# Nanobody replacements against a phage minor tail protein

The target is a minor tail protein from unclassified Caudoviricetes, possibly a single domain of it.

Target sequence: MTIAAQKATELLDALHLNHLLDTRAAVYASIEDLRDHARHEVEVMLPTLKAEIKRIGAALEDARSRGLNHGDVIYDELVRAIREVNHARAHNRQRIKELAEDQAINKAALAELNREISYFEAESLLDEVEKIITYH

Starting nanobody, numbered sequentially along the chain: QVQLVESGGGLVRPGGSLRLSCAASGSIFRYLPMGWYRQAPGKQRELVARIYNGGSTRYADSVKGRFTISRDNAKNAVYLQMNSLKPEDTAVYYCNASGSQRGGYEYWGQGTQVTVSS

The two are predicted to dock like this:
């Protein structure tokens, strides 16, 4: 009974530690994945959208200089296009904010997991020392 | 022990809606990114939607604007609202929990069938 109960406890402790280590690895991977997404939004999407607004804005100014206005197909298409790009800019800004907030949540989770793993490892070490002292 | 259980699949007409649910056992899943993948007959399994611990989402281009992923960390659950369904959406849908889309450390459900046909 006592030996069997002790072995069952050791197996449960090992499974628990494995779960904590697996979770930490997944949170590390999530932090990297979120960083890559944020880098894409900042380094690729943001400059692309800025360039598109400049291009469409110049095309609108050119259309106005040629006398085009609301009701002209080309002019109305440019107005729709810039509205779509402005919507994409707002979405890009919101995604950057959300990715940063999510990253902070994941870094906090990592810190908590590291504390739990350290506590579990310290408890296991103390249990091993107590066994040595008790038997020897 | 870690399990993911999907529900909400079924038969629906084109233009219809379904809501998939995935219940995760264990508290570990509140820390993991979760998502939905799908596999049609003869095709490779593909990402549909993914949601991170803090609520950030990703979608396949083919479902953007039609599908919405959400999660309830207190219930260890993730949901996929599927609107404007098309025959092309017919597949087995799998719930997934993993830290990386490239694999490594991941959990999968058994899948739920979604069929979109007249």
């Amino acid at each position: 009974m006592t030996i069997a109960a002790q072995k069952a406890t050791e197996l449960l402790d090992a499974l628990h530690l494995n779960h904590l280590l697996d979770t930490r690895a997944a949170v590390y991977a999530s932090i990297e994945d979120l960083r890559d997404h944020a880098r894409h939004e900042v380094e690729v999407m943001l400059p692309t959208l800025k360039a598109e607004i400049k291009r469409i804005g110049a095309a609108l100014e050119d259309a106005r200089s040629r006398g085009l206005n609301h009701g002209d197909v080309i002019y109305d298409e440019l107005v729709r296009a810039i509205r779509e790009v402005n919507h994409a800019r707002a979405h890009n800004r919101q995604r950057i904010k959300e990715l940063a907030e999510d990253q902070a949540i994941n870094k906090a989770a990592l810190a908590e997991l590291n504390r739990e793993i350290s506590y579990f490892e310290a408890e296991s070490l103390l249990d091993e020392v107590e066994k040595i002292i008790t038997y020897h | 022990q870690v399990q993911l259980v999907e529900s909400g699949g079924g038969l629906v007409r084109p233009g219809g809606s379904l809501r998939l649910s995935c219940a995760a056992s264990g508290s570990i899943f509140r820390y993991l990114p979760m998502g939905w993948y799908r596999q049609a007959p003869g095709k490779q399994r593909e990402l549909v939607a993914r949601i991170y611990n803090g609520g950030s989402t990703r979608y396949a281009d083919s479902v953007k604007g039609r599908f919405t992923i959400s999660r309830d960390n207190a219930k260890n659950a993730v949901y996929l609202q599927m609107n404007s369904l098309k025959p092309e959406d017919t597949a087995v849908y799998y719930c997934n929990a993993s830290g990386s889309q490239r694999g490594g450390y991941e959990y999968w459900g058994q899948g739920t069938q979604v069929t979109v046909s007249s």

All structures and binding changes here come from computer prediction, and none were measured.

## Y52K

The binder's Y52, in CDR2, hydrogen-bonded to target D33 and packed against D33 and L34. With lysine there, predicted affinity fell sharply, and the mutant had no reliable docking position. Lysine could in principle pair with an aspartate, but its thin, flexible chain probably could not cover the surface that the ring had.

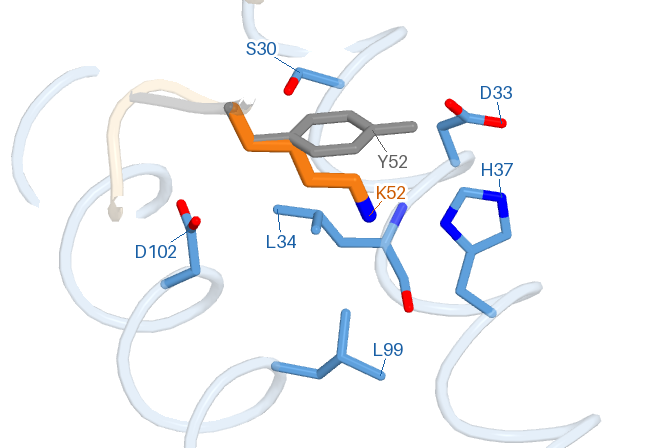
Y52K overlaid on the earlier pose near target D33 and L34, with the old side chain gray, the new one orange and target residues blue. Only one of the repeated predictions is pictured each time, with dashes for its possible hydrogen bonds; a bond that most other predictions lack is treated as absent in the text.

## Y31K, S56F and G99W

On the binder, Y31 in CDR1 lay against target T23, V27 and A109. S56 in CDR2 hydrogen-bonded to target D102 and the E98 backbone, while G99 in CDR3 made a backbone-to-backbone hydrogen bond with target S30.

The modelled interface deteriorated badly, leaving no trustworthy pose. With all three CDRs altered at once, no single replacement could be blamed.

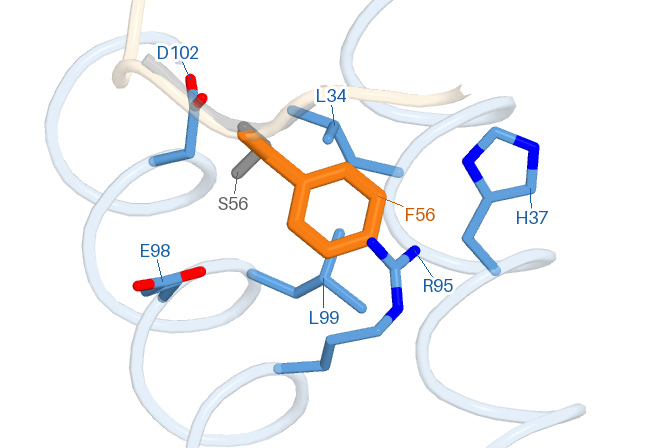
S56F superimposed on the earlier pose, with target L34, E98, L99 and D102.

## G55W

The backbone of CDR2 residue G55 hydrogen-bonded to target D102. Tryptophan brought a large decrease in predicted affinity, and the binder could not be placed with confidence. Glycine allows tight turns and close approaches, so a bulky indole may have distorted the loop or crowded the target helix.

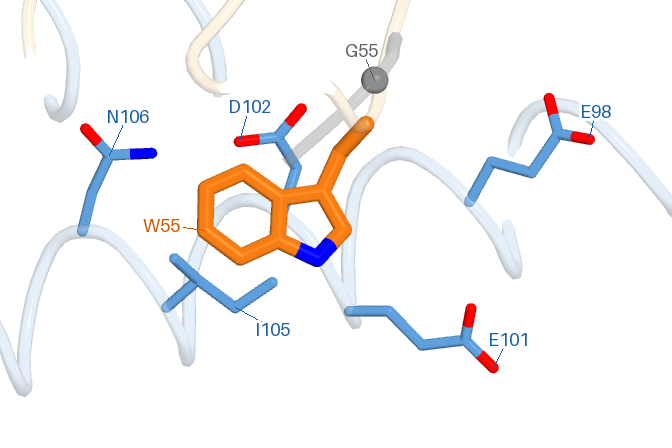
G55W laid onto the earlier pose beside target E98, D102 and I105.

## G99Y

This mutant changed only the CDR3 glycine whose backbone bonded to target S30. The modelled interface became far worse, and no dependable pose emerged. A plausible explanation was that the loop ran too close to the target to accommodate a ring.

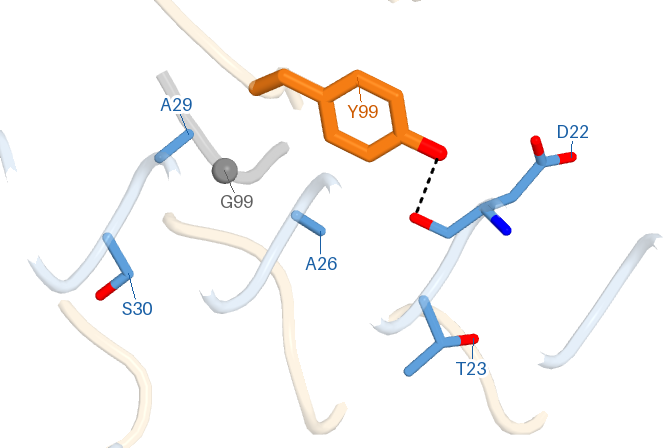
G99Y with target A26, A29 and S30.

## Y31H and Y105F

The binder's Y31 rested on target T23, V27 and A109, and its CDR3 residue Y105 rested on target D22. Predicted affinity dropped steeply, with the docking left uncertain. The smaller, more polar histidine may have suited the largely nonpolar patch poorly, although an effect of removing the Y105 hydroxyl could not be excluded.

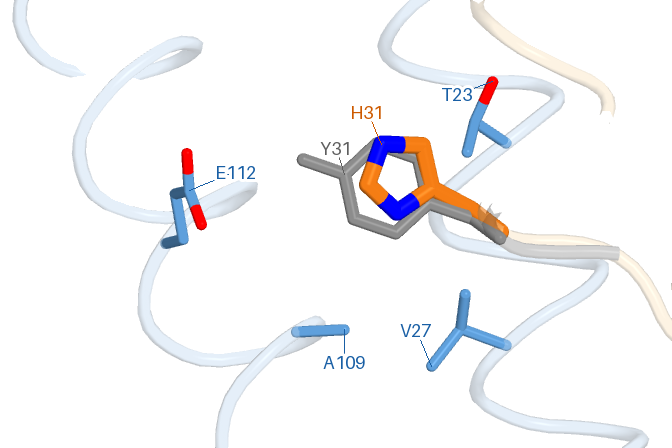
Y31H overlaid on the earlier pose near target T23, V27 and A109.

## Y52L, G54I and R102S

In CDR2, Y52 engaged target D33 and L34, and the G54 backbone bonded to target D102. The binder's own R102, in CDR3, only grazed target D36.

Together these replacements caused a severe deterioration of the modelled interface, and no convincing complex was found. Losing the tyrosine and putting a branched side chain in place of glycine were both plausible causes.

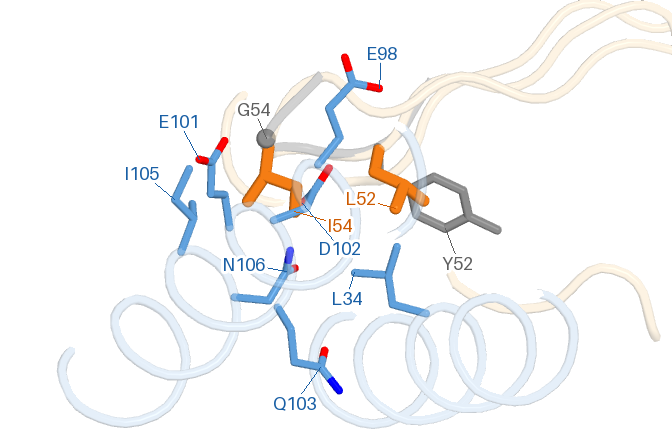
Y52L and G54I superimposed on the earlier pose, with target L34, D102 and I105.

## Y31R, G55K and Y105E

These replacements put charges at binder Y31 (against target T23, V27 and A109), G55 (bonded to target D102) and Y105 (against target D22). The result was much lower predicted affinity and no settled pose. Glutamate might have repelled D22, but lost packing at position 31 or lost flexibility at 55 could equally have been responsible.

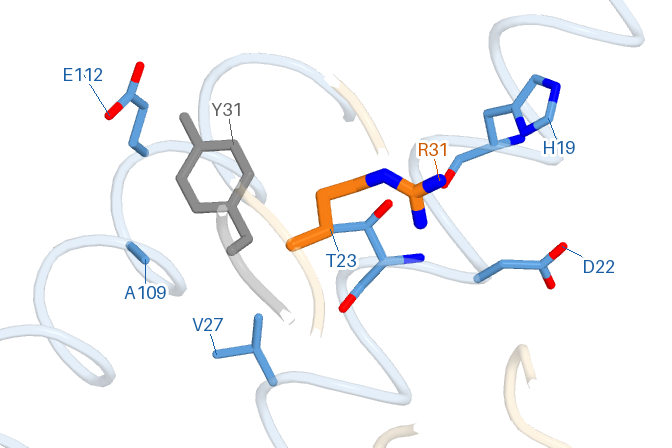
Y31R laid onto the earlier pose near target T23, V27, A109 and E112.

## P33D, R58K and Y107H

P33 in CDR1 touched target S30, R58 in CDR2 leaned on target H37, and Y107 in CDR3 had no consistent partner. The modelled interface worsened greatly, and the binder's position became unreliable. Trading a rigid proline for a charge at the interface looked the most disruptive change, though it was not tested alone.

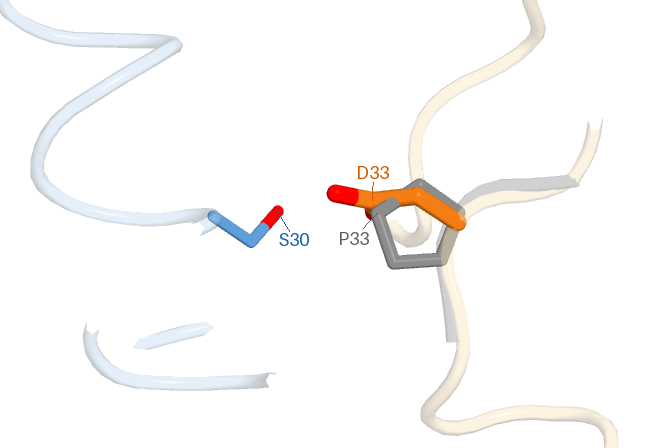
P33D overlaid on the earlier pose beside target S30.

## G54P

The binder's G54 used its backbone to hydrogen-bond with target D102. Predicted affinity decreased drastically with proline, and no credible pose remained. Proline lacks an amide hydrogen to donate to a carboxylate and also restricts the backbone, either of which could have spoiled this part of CDR2.

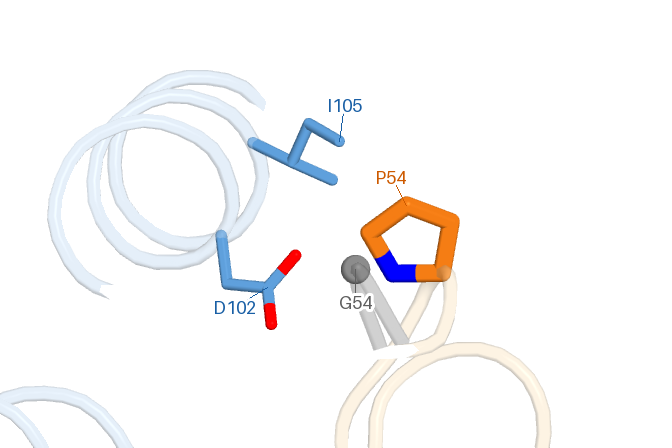
G54P with target D102 and I105.

## R58L and G99S

Binder R58 packed against target H37, and binder G99 shared a backbone hydrogen bond with target S30. Predicted affinity stayed about the same, so the starting design remained the incumbent.

L58 still contacted H37, while S99 lost the hydrogen bond and merely brushed target A29 and D33. Packing against S30 passed from the binder's P33 to its Y52. The backbone bond thus seemed dispensable, which suggested that size had been the trouble with G99Y.

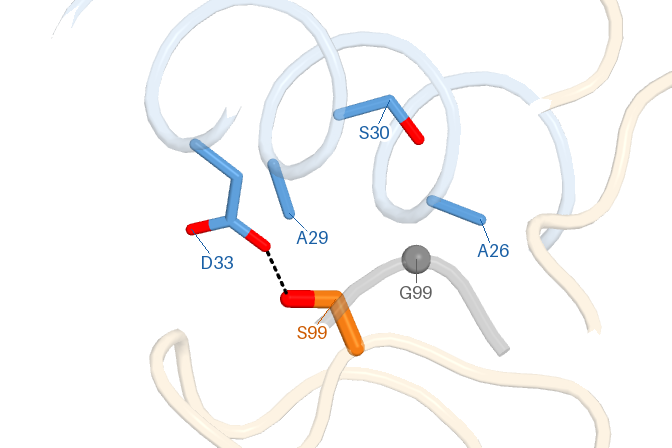
G99S with target A29, S30 and D33.

## N53Q, R58V and G99F

N53 in CDR2 lightly touched target D102, I105 and N106, while binder R58 and G99 contacted target H37 and S30, respectively. A major deterioration of the modelled interface followed, with no well-defined docking. Another ring at position 99 was the natural suspect given G99Y, but the other replacements may have contributed.

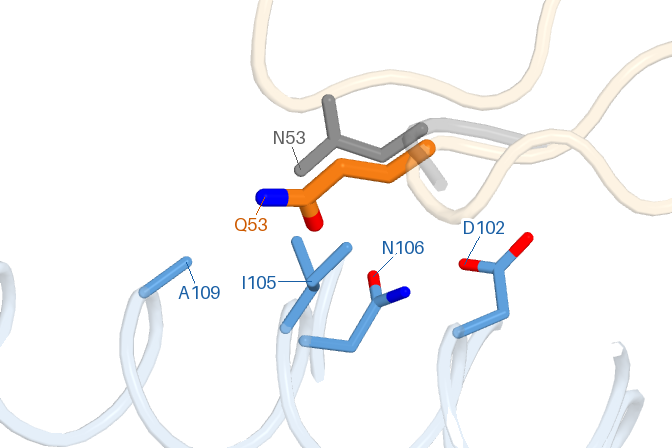
N53Q superimposed on the earlier pose near target D102, I105 and N106.

## S56Y

The binder's S56 hydrogen-bonded to the target's E98 backbone and, through both side chain and backbone, to D102. Tyrosine increased predicted affinity, and this mutant became the incumbent.

Y56 kept the backbone bond to D102, added a hydrogen bond to target R95, and packed against L34, H37, R95, E98, L99 and D102. Elsewhere, binder Y31 reached target L113, and binder Y52 bonded to target H37. The ring apparently filled a space between helices that serine had left open, outweighing the lost serine bonds.

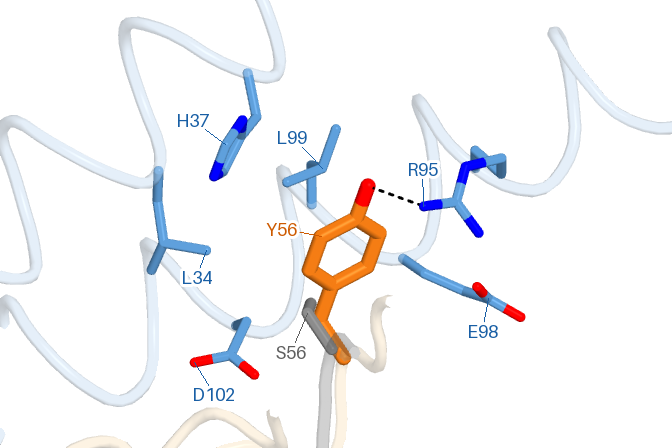
S56Y among target L34, H37, R95, E98, L99 and D102.

## R58Y

In the new incumbent, binder R58 packed against and hydrogen-bonded to target H37, but also sat near the like-charged target R95. The modelled interface was essentially unchanged by tyrosine, and the replacement was not kept.

Y58 retained the H37 packing, and binder Y52 now packed there too. Relief of charge repulsion may have roughly offset the missing hydrogen bond.

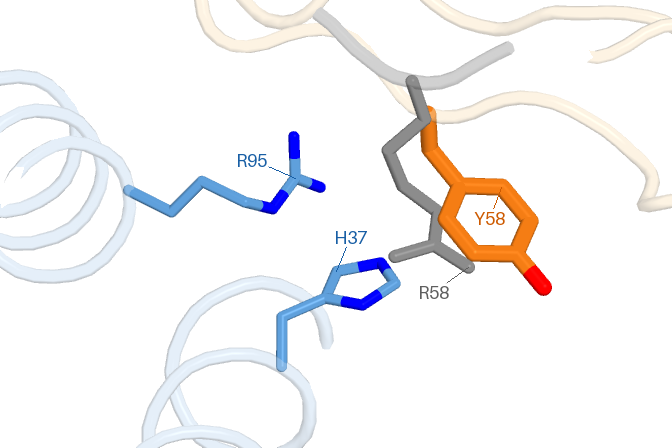
R58Y with target H37 and R95.

## I28L and R58Y

I28 in CDR1 had touched target T23 in the starting design but had no stable contact in the incumbent. Its replacement was paired with tyrosine in place of R58, beside target H37 and R95. Predicted affinity rose, and both replacements were carried forward.

L28 nestled against target H19, L20 and T23, while Y58 stayed on H37. Binder Y31 gave up target V27 but bonded to E112, binder L32 met target T23, and binder Y52 took over target S30 from P33. Since R58Y alone had been neutral, the gain probably came from leucine, whose branching farther from the backbone may have fitted this patch better.

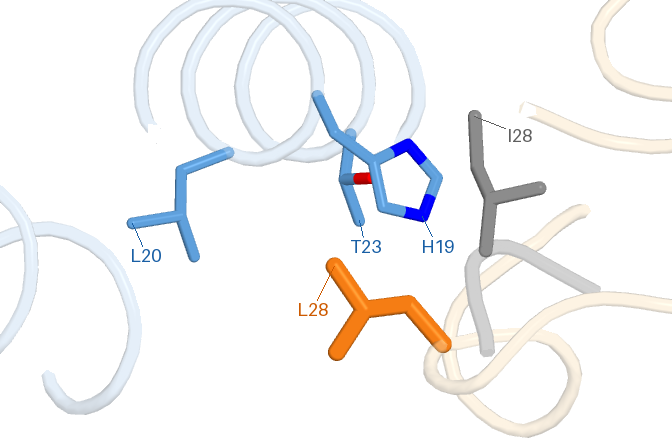
I28L with target H19, L20 and T23.

## N53A, T57E and Y105T

Binder N53 skimmed target D102, I105, N106 and A109. The backbone of T57 in CDR2 bonded to target R95, and binder Y105 packed against target D22. The modelled interface improved, making this mutant the incumbent with all three replacements.

A53 still only skimmed D102, I105 and N106, and neither E57 nor T105 held a persistent contact. The contacts did not explain the gain, and no individual replacement could be credited.

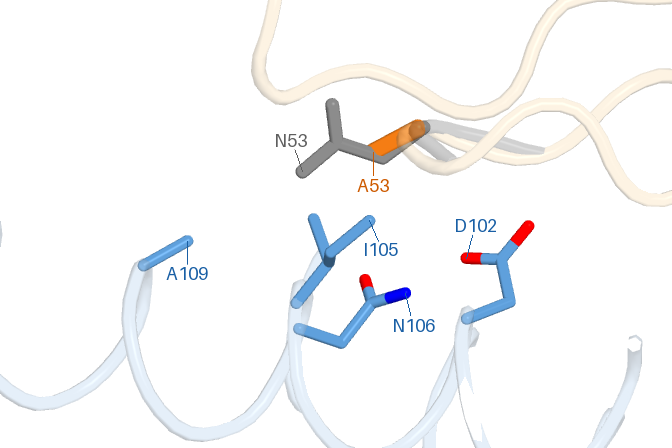
N53A with target D102, I105, N106 and A109.

## Y31F

By now the binder's Y31 packed against target T23, A109, E112 and L113 and hydrogen-bonded to E112. Removing its hydroxyl made little difference to predicted affinity, and the incumbent stood. F31 kept the same packing without the hydrogen bond, suggesting that the ring did most of the work.

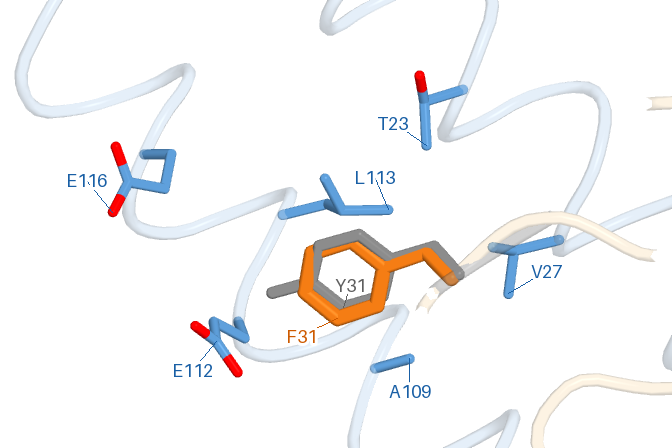
Y31F with target T23, A109, E112 and L113.

## R30K

R30 in CDR1 formed a salt bridge with target E112. With lysine, the modelled interface neither improved nor deteriorated appreciably, so arginine was retained. K30 made only marginal contact with E112. The close ion pair seemed to matter little, at least while the positive charge remained.

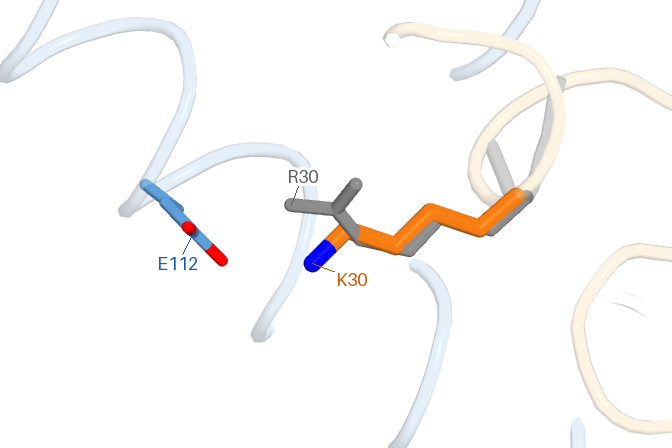
R30K beside target E112.

## Y31D, Y56F and Y107F

Binder Y31 covered target T23, A109, E112 and L113 and bonded to E112. Binder Y56 occupied the site around target L34, H37 and L99, and binder Y107 now hydrogen-bonded to target D22. Predicted affinity decreased heavily, and the mutant was discarded.

The nanobody docked differently: D31 and F107 had no lasting contacts, and F56 moved onto the patch that Y31 had occupied. Aspartate was probably a poor match for that greasy surface beside the acidic E112, though the lost hydroxyls at 56 and 107 may also have mattered.

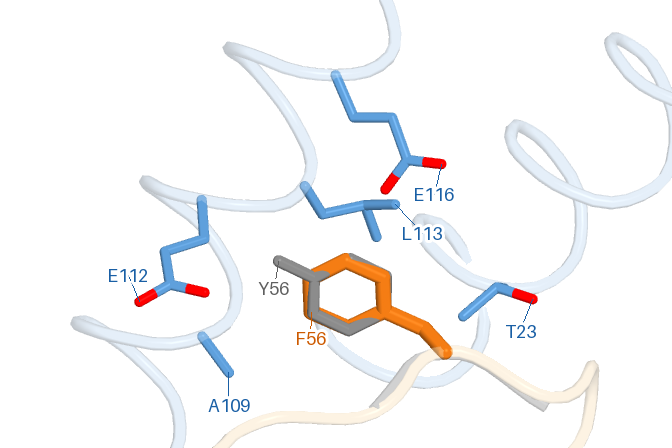
Y56F with the old binder laid onto the new pose, near target T23, A109, E112 and L113.

## The resulting design and what the predictions favor

The best design carried I28L, N53A, S56Y, T57E, R58Y and Y105T. Its interface was confidently modelled, with predicted affinity far above that of the start.

Final sequence: QVQLVESGGGLVRPGGSLRLSCAASGSLFRYLPMGWYRQAPGKQRELVARIYAGGYEYYADSVKGRFTISRDNAKNAVYLQMNSLKPEDTAVYYCNASGSQRGGTEYWGQGTQVTVSS

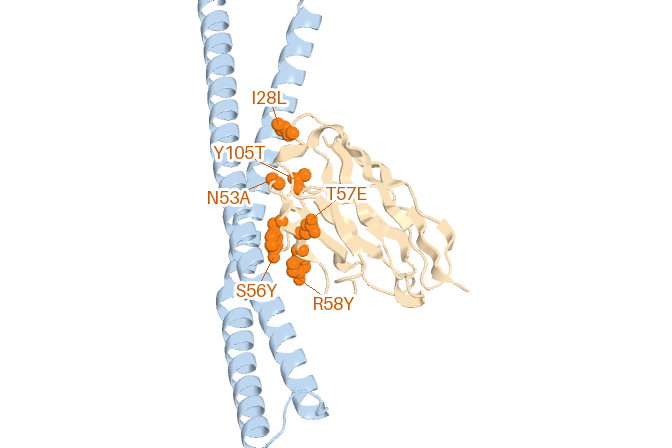
The whole final complex, with the target pale blue, the binder pale orange and side chains that differ from the start as orange spheres.

The predictions favored aromatic and aliphatic side chains laid against the target's helices, mainly from CDR1 and CDR2. In CDR2, that meant tyrosine at 52 against target S30, D33, L34 and H37, and tyrosine at 56 reaching between L34 and L99. Glycines at binder positions 54 and 55 presented their backbone to target D102.

In CDR1, the preference was for leucine at 28 against target H19, L20 and T23, and tyrosine or phenylalanine at 31 against T23, A109, E112 and L113. There was more freedom at binder position 30 (arginine or lysine) and position 58 (arginine, leucine or tyrosine).

The predictions argued against lysine at binder position 52, proline at 54, tryptophan at 55 and a large ring at 99, where glycine or serine fitted. A charge at 31 also looked unfavorable, although it was only tested alongside other replacements.